# Mutating a helical minibinder against a YbjN domain-containing protein

The starting design was a 65-residue, three-helix minibinder that laid its first and third helices across the β-strands and neighbouring loops of a bacterial YbjN domain-containing protein.

Target sequence: MLKPLLMSAVLLAATGTLSAAEIVDAKDPEKIRQLAQGYGSATLTTDSVGDPMIRGRIDGTGYTIMFYGCSQNLNCKNIQFTSAWQTNGQYTLEDMNQWNRVARFGKAYLDDEGDPVLEMNVNLDFGVTGRNLDDTLDWWRVALLKFRSEVLTK

Starting binder sequence: QKQKQQKINLKLMKIFANYEDSDDPEKRIEAILEAAKYVIKSIDDDDAEDIIKLFLFHVDFFLSS

Here is the predicted structure of the unmutated complex.
């Protein structure tokens, strides 16, 4: 009565747990795109210098992931999340400073046109667990949500 | 170069964000035309192909959402 069902259950459990322990870094942009896809649409392309770039959307807000620390457009080390909003000049440096003083994730600034930018830089050199990077993406989602709802109110 | 690309990327993102909630075809065409006008002003001989590629990528993303 010890059956092939026990052997099947062990194999299924092993495949599920291995993916959670995976080490991820910026050398694998497709893997980062796949993790980002868990939070909304995410599409991989290359930027104007040939480095990877991801365009995504979370909760109706568009963002990009730029790859940095690349060697000949490969083996990148870091990523930068960015979102920006075209406004009518109603936001001030003090509005950005008030966010920056209390927020733990996402730095805010006004660009050359006086428009707000939210940016988060993440070091992935030497790798992180897939679970760690997934949690980082969730912090980006939270930062976007809070910035829109609490800062971009004017 | 990468700074220029990021500036263009942010500008395109800002332009399309103003129109992403609209179902009006005329407003969606307006977004594409505004983005195209900005891209034309931004192109140099050395980067035209890459910047046009970036523009088309943003248009495709906009039309897919």
């Amino acid at each position: 009565m010890l059956k092939p069902l026990l052997m099947s259950a062990v194999l299924l459990a092993a495949t599920g747990t291995l993916s959670a322990a995976e080490i991820v870094d910026a050398k694998d942009p497709e893997k980062i795109r796949q993790l980002a896809q868990g939070y909304g649409s995410a599409t991989l392309t290359t930027d104007s210098v040939g480095d990877p770039m991801i365009r995504g959307r979370i909760d109706g807000t568009g963002y990009t992931i730029m790859f940095y620390g690349c060697s000949q457009n490969l083996n990148c080390k870091n990523i930068q999340f960015t979102s920006a909003w075209q406004t009518n000049g109603q936001y001030t440096l003090e509005d950005m400073n008030q966010w920056n003083r209390v927020a733990r994730f996402g730095k805010a600034y006004l660009d050359d046109e006086g428009d707000p930018v939210l940016e988060m830089n993440v070091n992935l050199d030497f790798g992180v667990t897939g679970r760690n990077l997934d949690d980082t993406l969730d912090w980006w989602r939270v930062a976007l949500l809070k910035f829109r709802s609490e800062v971009l109110t004017k | 170069q990468k700074q220029k690309q990021q500036k263009i990327n942010l500008k395109l993102m800002k332009i399309f964000a103003n129109y992403e909630d609209s179902d009006d075809p005329e407003k969606r065409i307006e977004a594409i035309l505004e983005a195209a006008k900005y891209v034309i002003k931004s192109i140099d001989d050395d980067d035209a192909e890459d910047i046009i590629k970036l523009f088309l990528f943003h248009v495709d993303f906009f039309l897919s959402s």

Nothing here was measured: the structures and effects on binding are computed predictions, best read as plausible guesses.

Helix 1 of the binder ran between two acidic patches, pairing Lys2 with the target's Asp47 and Asp51, and Lys14 with the target's Asp111, Glu113 and Asp115. In between, the binder's Leu10 and Met13 rested on the strands. Helix 3 presented Leu54, Phe57 and Phe61 to the target surface around Met53, Arg55 and Arg57. Each trial made one mutation in the baseline, meaning the best binder so far, and was judged against it.

## Trial 1: Phe61→Trp

Phe61→Trp, in helix 3, left predicted binding about the same, and the baseline did not change. The phenylalanine had lain against the target's Arg55, Gly56 and Arg57, whereas tryptophan covered Thr43, Arg55 and Gly56. The binder's His58 also lost its hold on target Arg55. The larger ring seemed to fit, but only by trading some contacts for others.

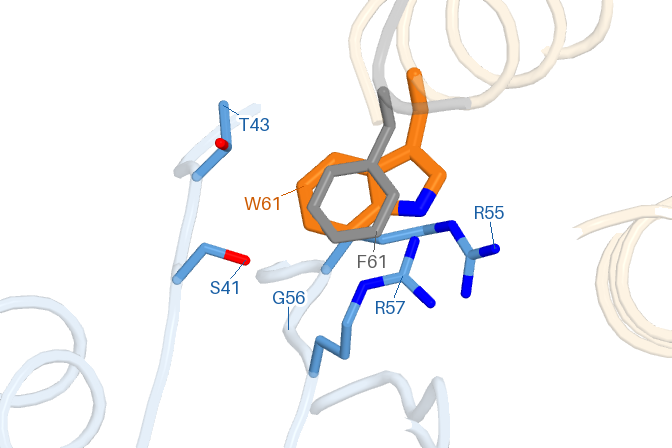
Phe61→Trp, with the old side chain in gray, the new one in orange, and target Ser41, Thr43, Arg55, Gly56 and Arg57 in blue. Throughout, dashed lines are the polar contacts of just the one model drawn; the discussion ignores those that don't recur across predictions.

## Trial 2: Lys14→Met

With Lys14→Met, in helix 1, the design was predicted to bind worse. Lysine had rested along the target's Ala84, Trp85 and Gln86 while forming salt bridges to Asp111, Glu113 and Asp115. Methionine could not be placed with confidence, so its contacts are unknown. It has similar reach but no charge, which points to the salt bridges as the likely loss.

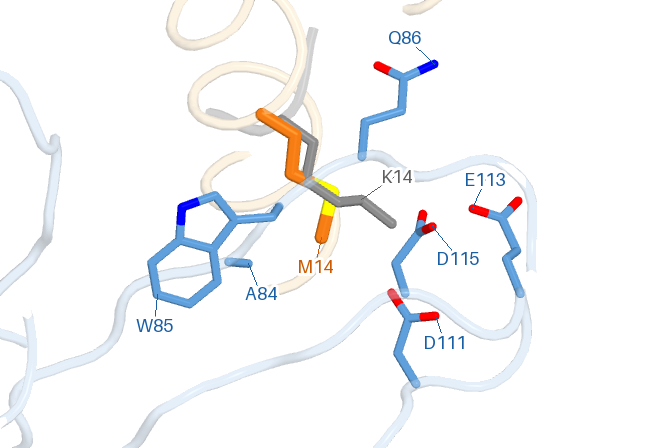
Lys14→Met beside target Ala84, Trp85, Gln86, Asp111, Glu113 and Asp115.

## Trial 3: Ser65→Asn

Ser65→Asn, at the binder's C-terminus, strengthened predicted binding and was carried forward. Serine had only grazed the target's Arg57. Asparagine hydrogen-bonded to target Ser41 and, through its backbone, to Arg57, so the longer polar residue probably anchored the chain end. Elsewhere, binder Glu34 gained a hydrogen bond to target Gln86, while binder Glu20 lost its salt bridge to Arg57.

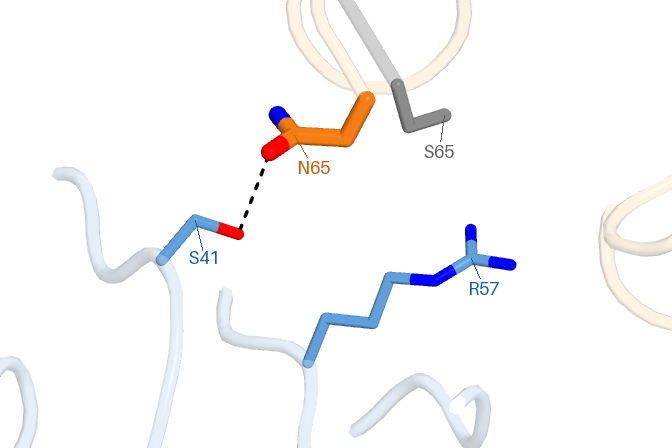
Ser65→Asn with the target's Ser41 and Arg57.

## Trial 4: Lys14→Arg

Predicted binding was far weaker after Lys14→Arg. Lysine had been well seated against the target's Asp111, Glu113 and Asp115, but no reliable position emerged for arginine. Positive charge alone was evidently insufficient. The broad guanidinium group may not fit where lysine's compact amine did.

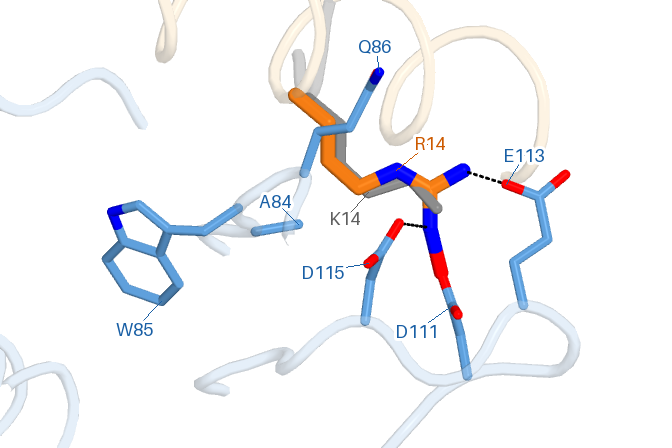
Lys14→Arg near target Trp85, Gln86, Asp111, Glu113 and Asp115.

## Trial 5: Lys11→Ser

Lys11→Ser, in helix 1, weakened predicted binding. Lysine had made a hydrogen bond to the target's Gln86 and a salt bridge to Glu113, whereas serine scarcely reached Glu113. The bridge from binder Lys7 to target Asp112 also disappeared. This acidic loop appears to suit a long, positive side chain.

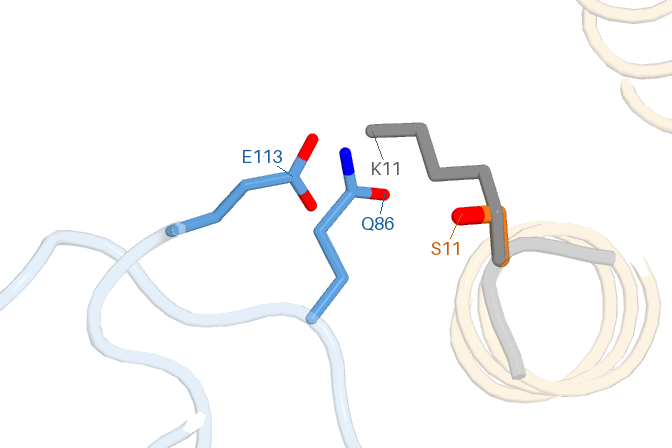
Lys11→Ser with target Gln86 and Glu113.

## Trial 6: Phe61→Leu

The Phe61→Leu variant was predicted to bind worse. In this baseline the ring spanned the target's Thr43, Arg55, Gly56 and Arg57, but leucine touched only Arg55, and binder Asn65 lost its hydrogen bond to target Ser41. Since tryptophan had been tolerated, a broad, flat face probably mattered beyond simple hydrophobicity.

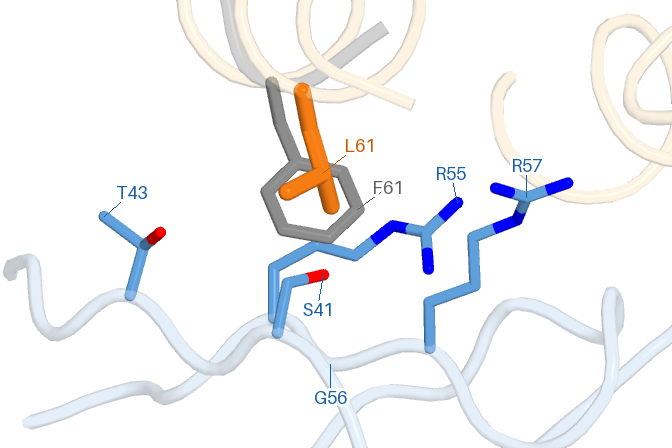
Phe61→Leu beside target Ser41, Thr43, Arg55, Gly56 and Arg57.

## Trial 7: Ser64→Asn

Ser64→Asn, at the end of helix 3, gave stronger predicted binding and joined Asn65 in the baseline. Neither serine nor asparagine made a persistent contact with the target. The neighbouring Asn65 now leaned against target Ser41 instead of hydrogen-bonding to it, and binder Met13 lost touch with target Thr82. These contacts do not explain the gain.

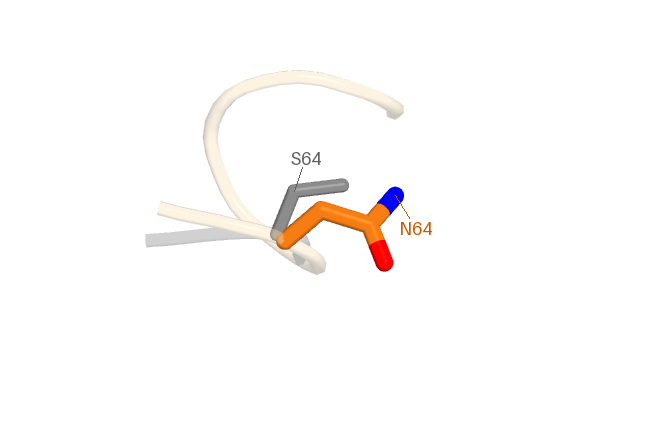
Ser64→Asn, with no target residue near enough to be drawn.

## Trial 8: Phe61→Gln

Phe61→Gln made predicted binding far weaker. Glutamine hydrogen-bonded to the target's Thr43 and still touched Arg55, but gave up the ring's contacts with Gly56 and Arg57. Along the same helix, Leu54 came away from target Met53, and His58 lost its hydrogen bond to target Arg55. An aromatic residue here may help seat much of helix 3.

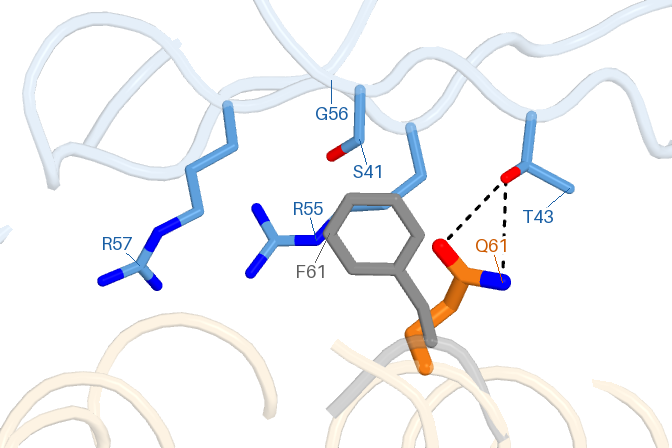
Phe61→Gln with target Ser41, Thr43, Arg55, Gly56 and Arg57.

## Trial 9: Gln5→Tyr

With Gln5→Tyr, early in helix 1, predicted binding was weaker. Glutamine had hydrogen-bonded to both the side chain and the backbone of the target's Ser48. Tyrosine stayed against target Asp47 and Ser48, but made neither bond and no longer touched Met66. The flexible amide seems the better match for this polar turn.

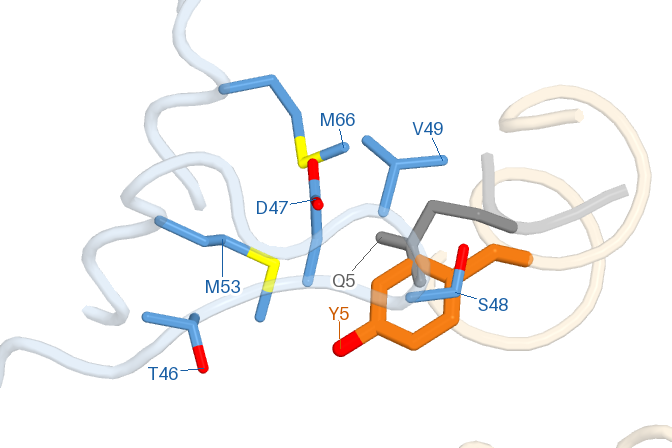
Gln5→Tyr near target Asp47, Ser48, Val49 and Met66.

## Trial 10: Lys2→Phe

The design carrying Lys2→Phe was predicted to bind far worse. From the start of helix 1, lysine had formed salt bridges with the target's Asp47 and Asp51 and a hydrogen bond to the backbone of Phe67. Phenylalanine retained only the contact with target Tyr68. A neutral ring cannot replace the amine's interactions, so this end of the helix probably lost its anchor.

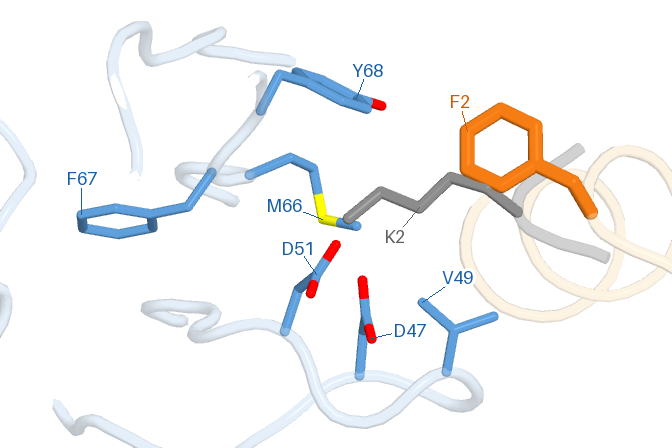
Lys2→Phe among target Asp47, Asp51, Phe67 and Tyr68.

## Trial 11: Lys53→Glu

Lys53→Glu, in helix 3, led to weaker predicted binding. Neither residue engaged the target consistently, so direct contacts offer no explanation. Reversing the charge might have altered longer-range electrostatics or the binder's own stability.

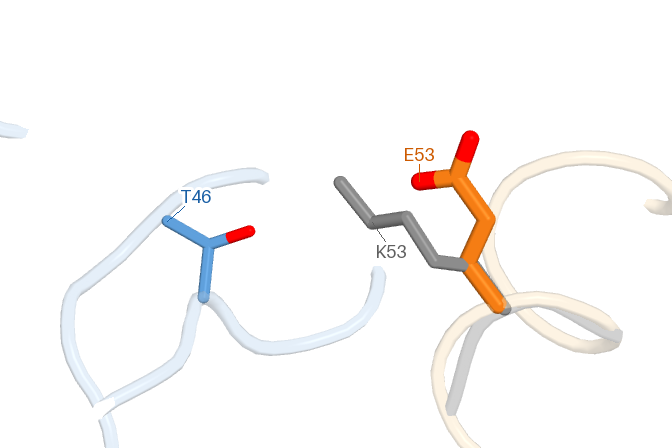
Lys53→Glu and the target's Thr46.

## Trial 12: Asp50→Ser

After Asp50→Ser, also in helix 3, the design was predicted to bind worse. Both side chains rested against the target's Ser48, and the only other difference was an added contact between binder Glu20 and target Arg57. The cause is not apparent from the interface.

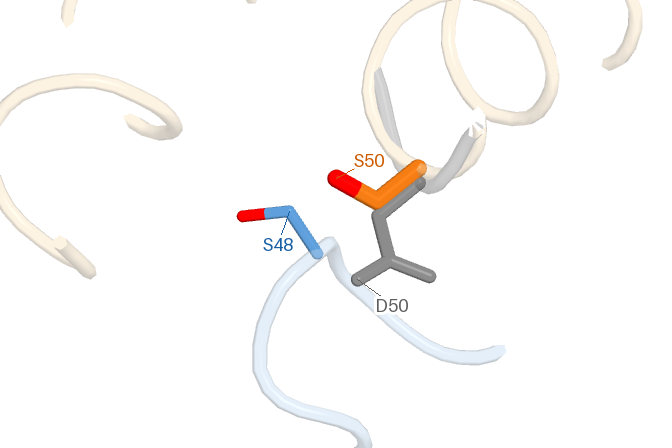
Asp50→Ser next to target Ser48.

## Trial 13: Asn65→Lys

Asn65→Lys greatly weakened predicted binding. Asparagine had touched the target's Ser41 and made a backbone hydrogen bond to Arg57, whereas lysine merely lay against Arg57. Binder Asp21 also lost its salt bridge to that arginine. Placing one positive charge beside another plausibly compounded the lost contacts.

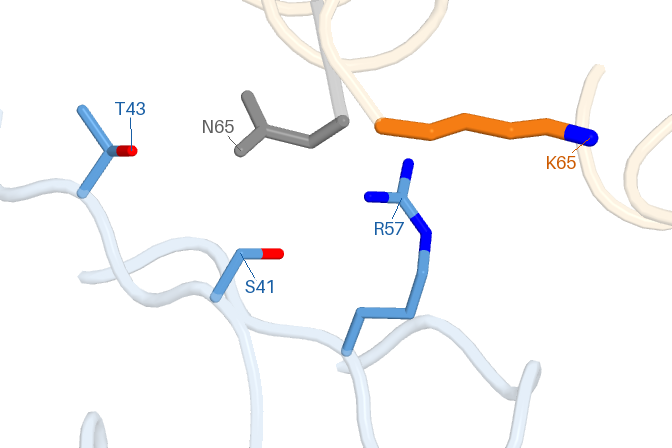
Asn65→Lys with target Ser41, Thr43 and Arg57.

## Trial 14: Lys14→Ile

Lys14→Ile was predicted to bind far worse than the baseline. Its placement was too uncertain to assign contacts. Isoleucine is short, β-branched and uncharged, so it presumably offered neither lysine's reach along the target strand nor its pairing with target Asp111, Glu113 and Asp115.

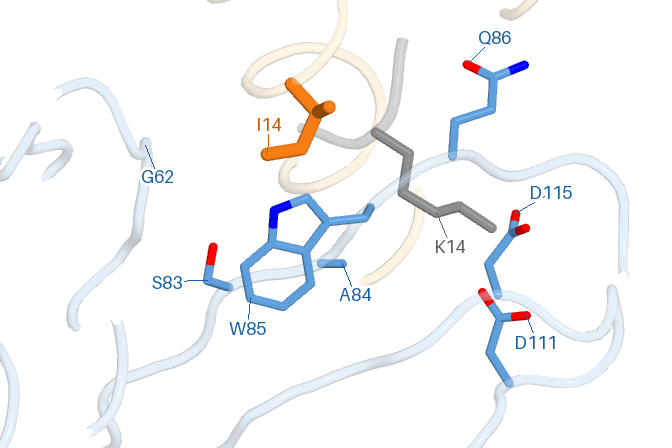
Lys14→Ile near target Ala84, Trp85, Gln86, Asp111 and Asp115.

## Trial 15: Gln6→Asp

Gln6→Asp, in helix 1, made predicted binding far stronger and entered the baseline. Glutamine's hydrogen bond to the target's Gln80 gave way to one from aspartate to target Tyr68. Further along, binder Ala17 met target Trp85, and binder Asp21 formed a salt bridge with target Arg148.

The gain came even though the new carboxylate sat close to the like charge of target Asp47. A carboxylate is a good acceptor for a tyrosine hydroxyl, and the shorter side chain may have let the whole helix settle more favourably.

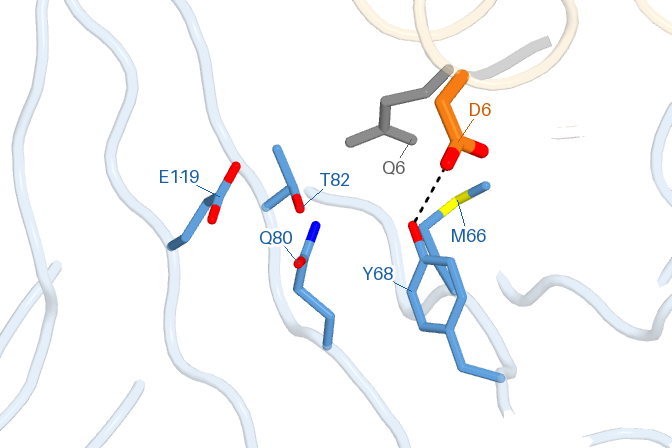
Gln6→Asp with target Met66, Tyr68, Gln80, Thr82 and Glu119.

## Trial 16: Met13→Tyr

Met13→Tyr, in helix 1, resulted in weaker predicted binding. Tyrosine kept methionine's contacts with the target's Arg55, Gly62, Tyr63 and Thr64, reached Ala84, and added hydrogen bonds to Ser83 and the backbones of Gly62 and Tyr63. Those local additions do not account for the result. Contacts around binder Gln5 also rearranged, so accommodating the rigid ring may have displaced the helix.

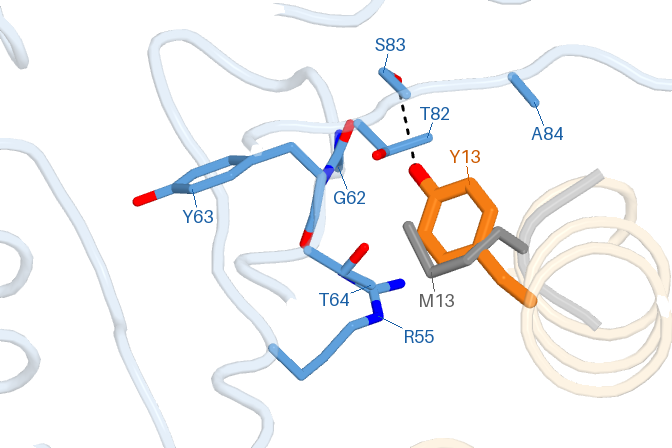
Met13→Tyr beside target Arg55, Gly62, Tyr63, Thr64, Ser83 and Ala84.

## Trial 17: Glu20→Tyr

Predicted binding was far weaker with Glu20→Tyr, in the loop after helix 1. Tyrosine preserved the backbone hydrogen bond to the target's Arg57, lay against that residue and bonded to Arg55, but lost glutamate's hydrogen bond to the backbone of Gly62. Binder Met13 also left Gly62, and the bridge from binder Asp21 to target Arg148 broke. Disturbing the loop probably cost more than the ring contributed.

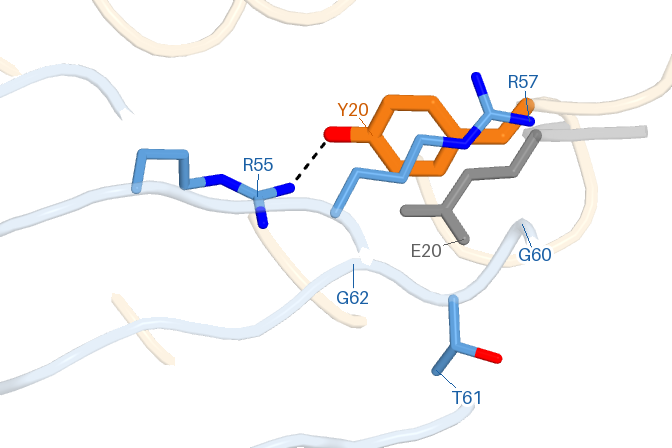
Glu20→Tyr with target Arg55, Arg57, Gly60, Thr61 and Gly62.

## The final design: Gln6→Asp, Ser64→Asn and Ser65→Asn

The best design combined these three mutations. It was predicted to bind far better than the starting design, and its interface was modelled with confidence.

Final binder sequence: QKQKQDKINLKLMKIFANYEDSDDPEKRIEAILEAAKYVIKSIDDDDAEDIIKLFLFHVDFFLNN

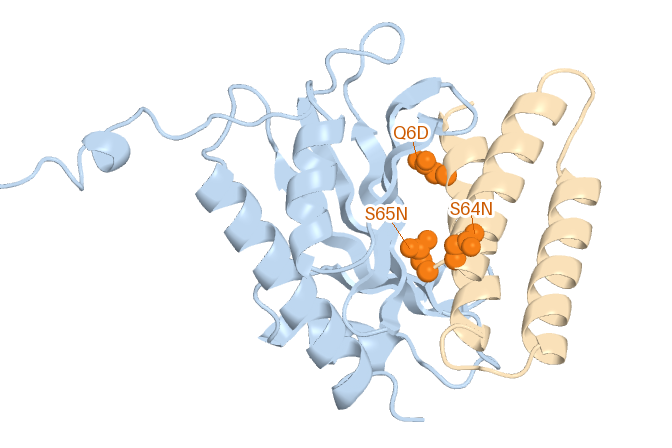
The final complex, with the target in pale blue, the binder in pale orange, and the mutated side chains Asp6, Asn64 and Asn65 as orange spheres.

## What this target wants from a binder

The predictions favour a first helix held by lysines at both acidic patches: Lys2 at the target's Asp47 and Asp51, and Lys11 and Lys14 around its Glu113. Binder position 14 was especially selective, accepting neither arginine nor the hydrophobic replacements tried. Between these anchors, the preferred binder residues were glutamine at 5 for target Ser48, aspartate at 6 for target Tyr68, and a flexible methionine at 13 against the strands.

On helix 3, the predictions favour an aromatic ring at position 61, over the target's Arg55 and Gly56. The binder's Leu54, Phe57 and His58 lined the same face but were never varied. Asparagine was preferred at 65, beside target Ser41 and Arg57, and glutamate at 20, beside target Gly62. The binder's Asp50, Lys53 and Asn64 also outperformed their alternatives, for reasons the contacts left unclear.

The predictions argue against removing the anchoring lysines, putting a positive C-terminal residue beside target Arg57, or introducing tyrosine at binder positions 5, 13 or 20. At 13 and 20 the ring made new contacts and predicted binding still weakened, so a mutation is best judged by its effect across the whole interface.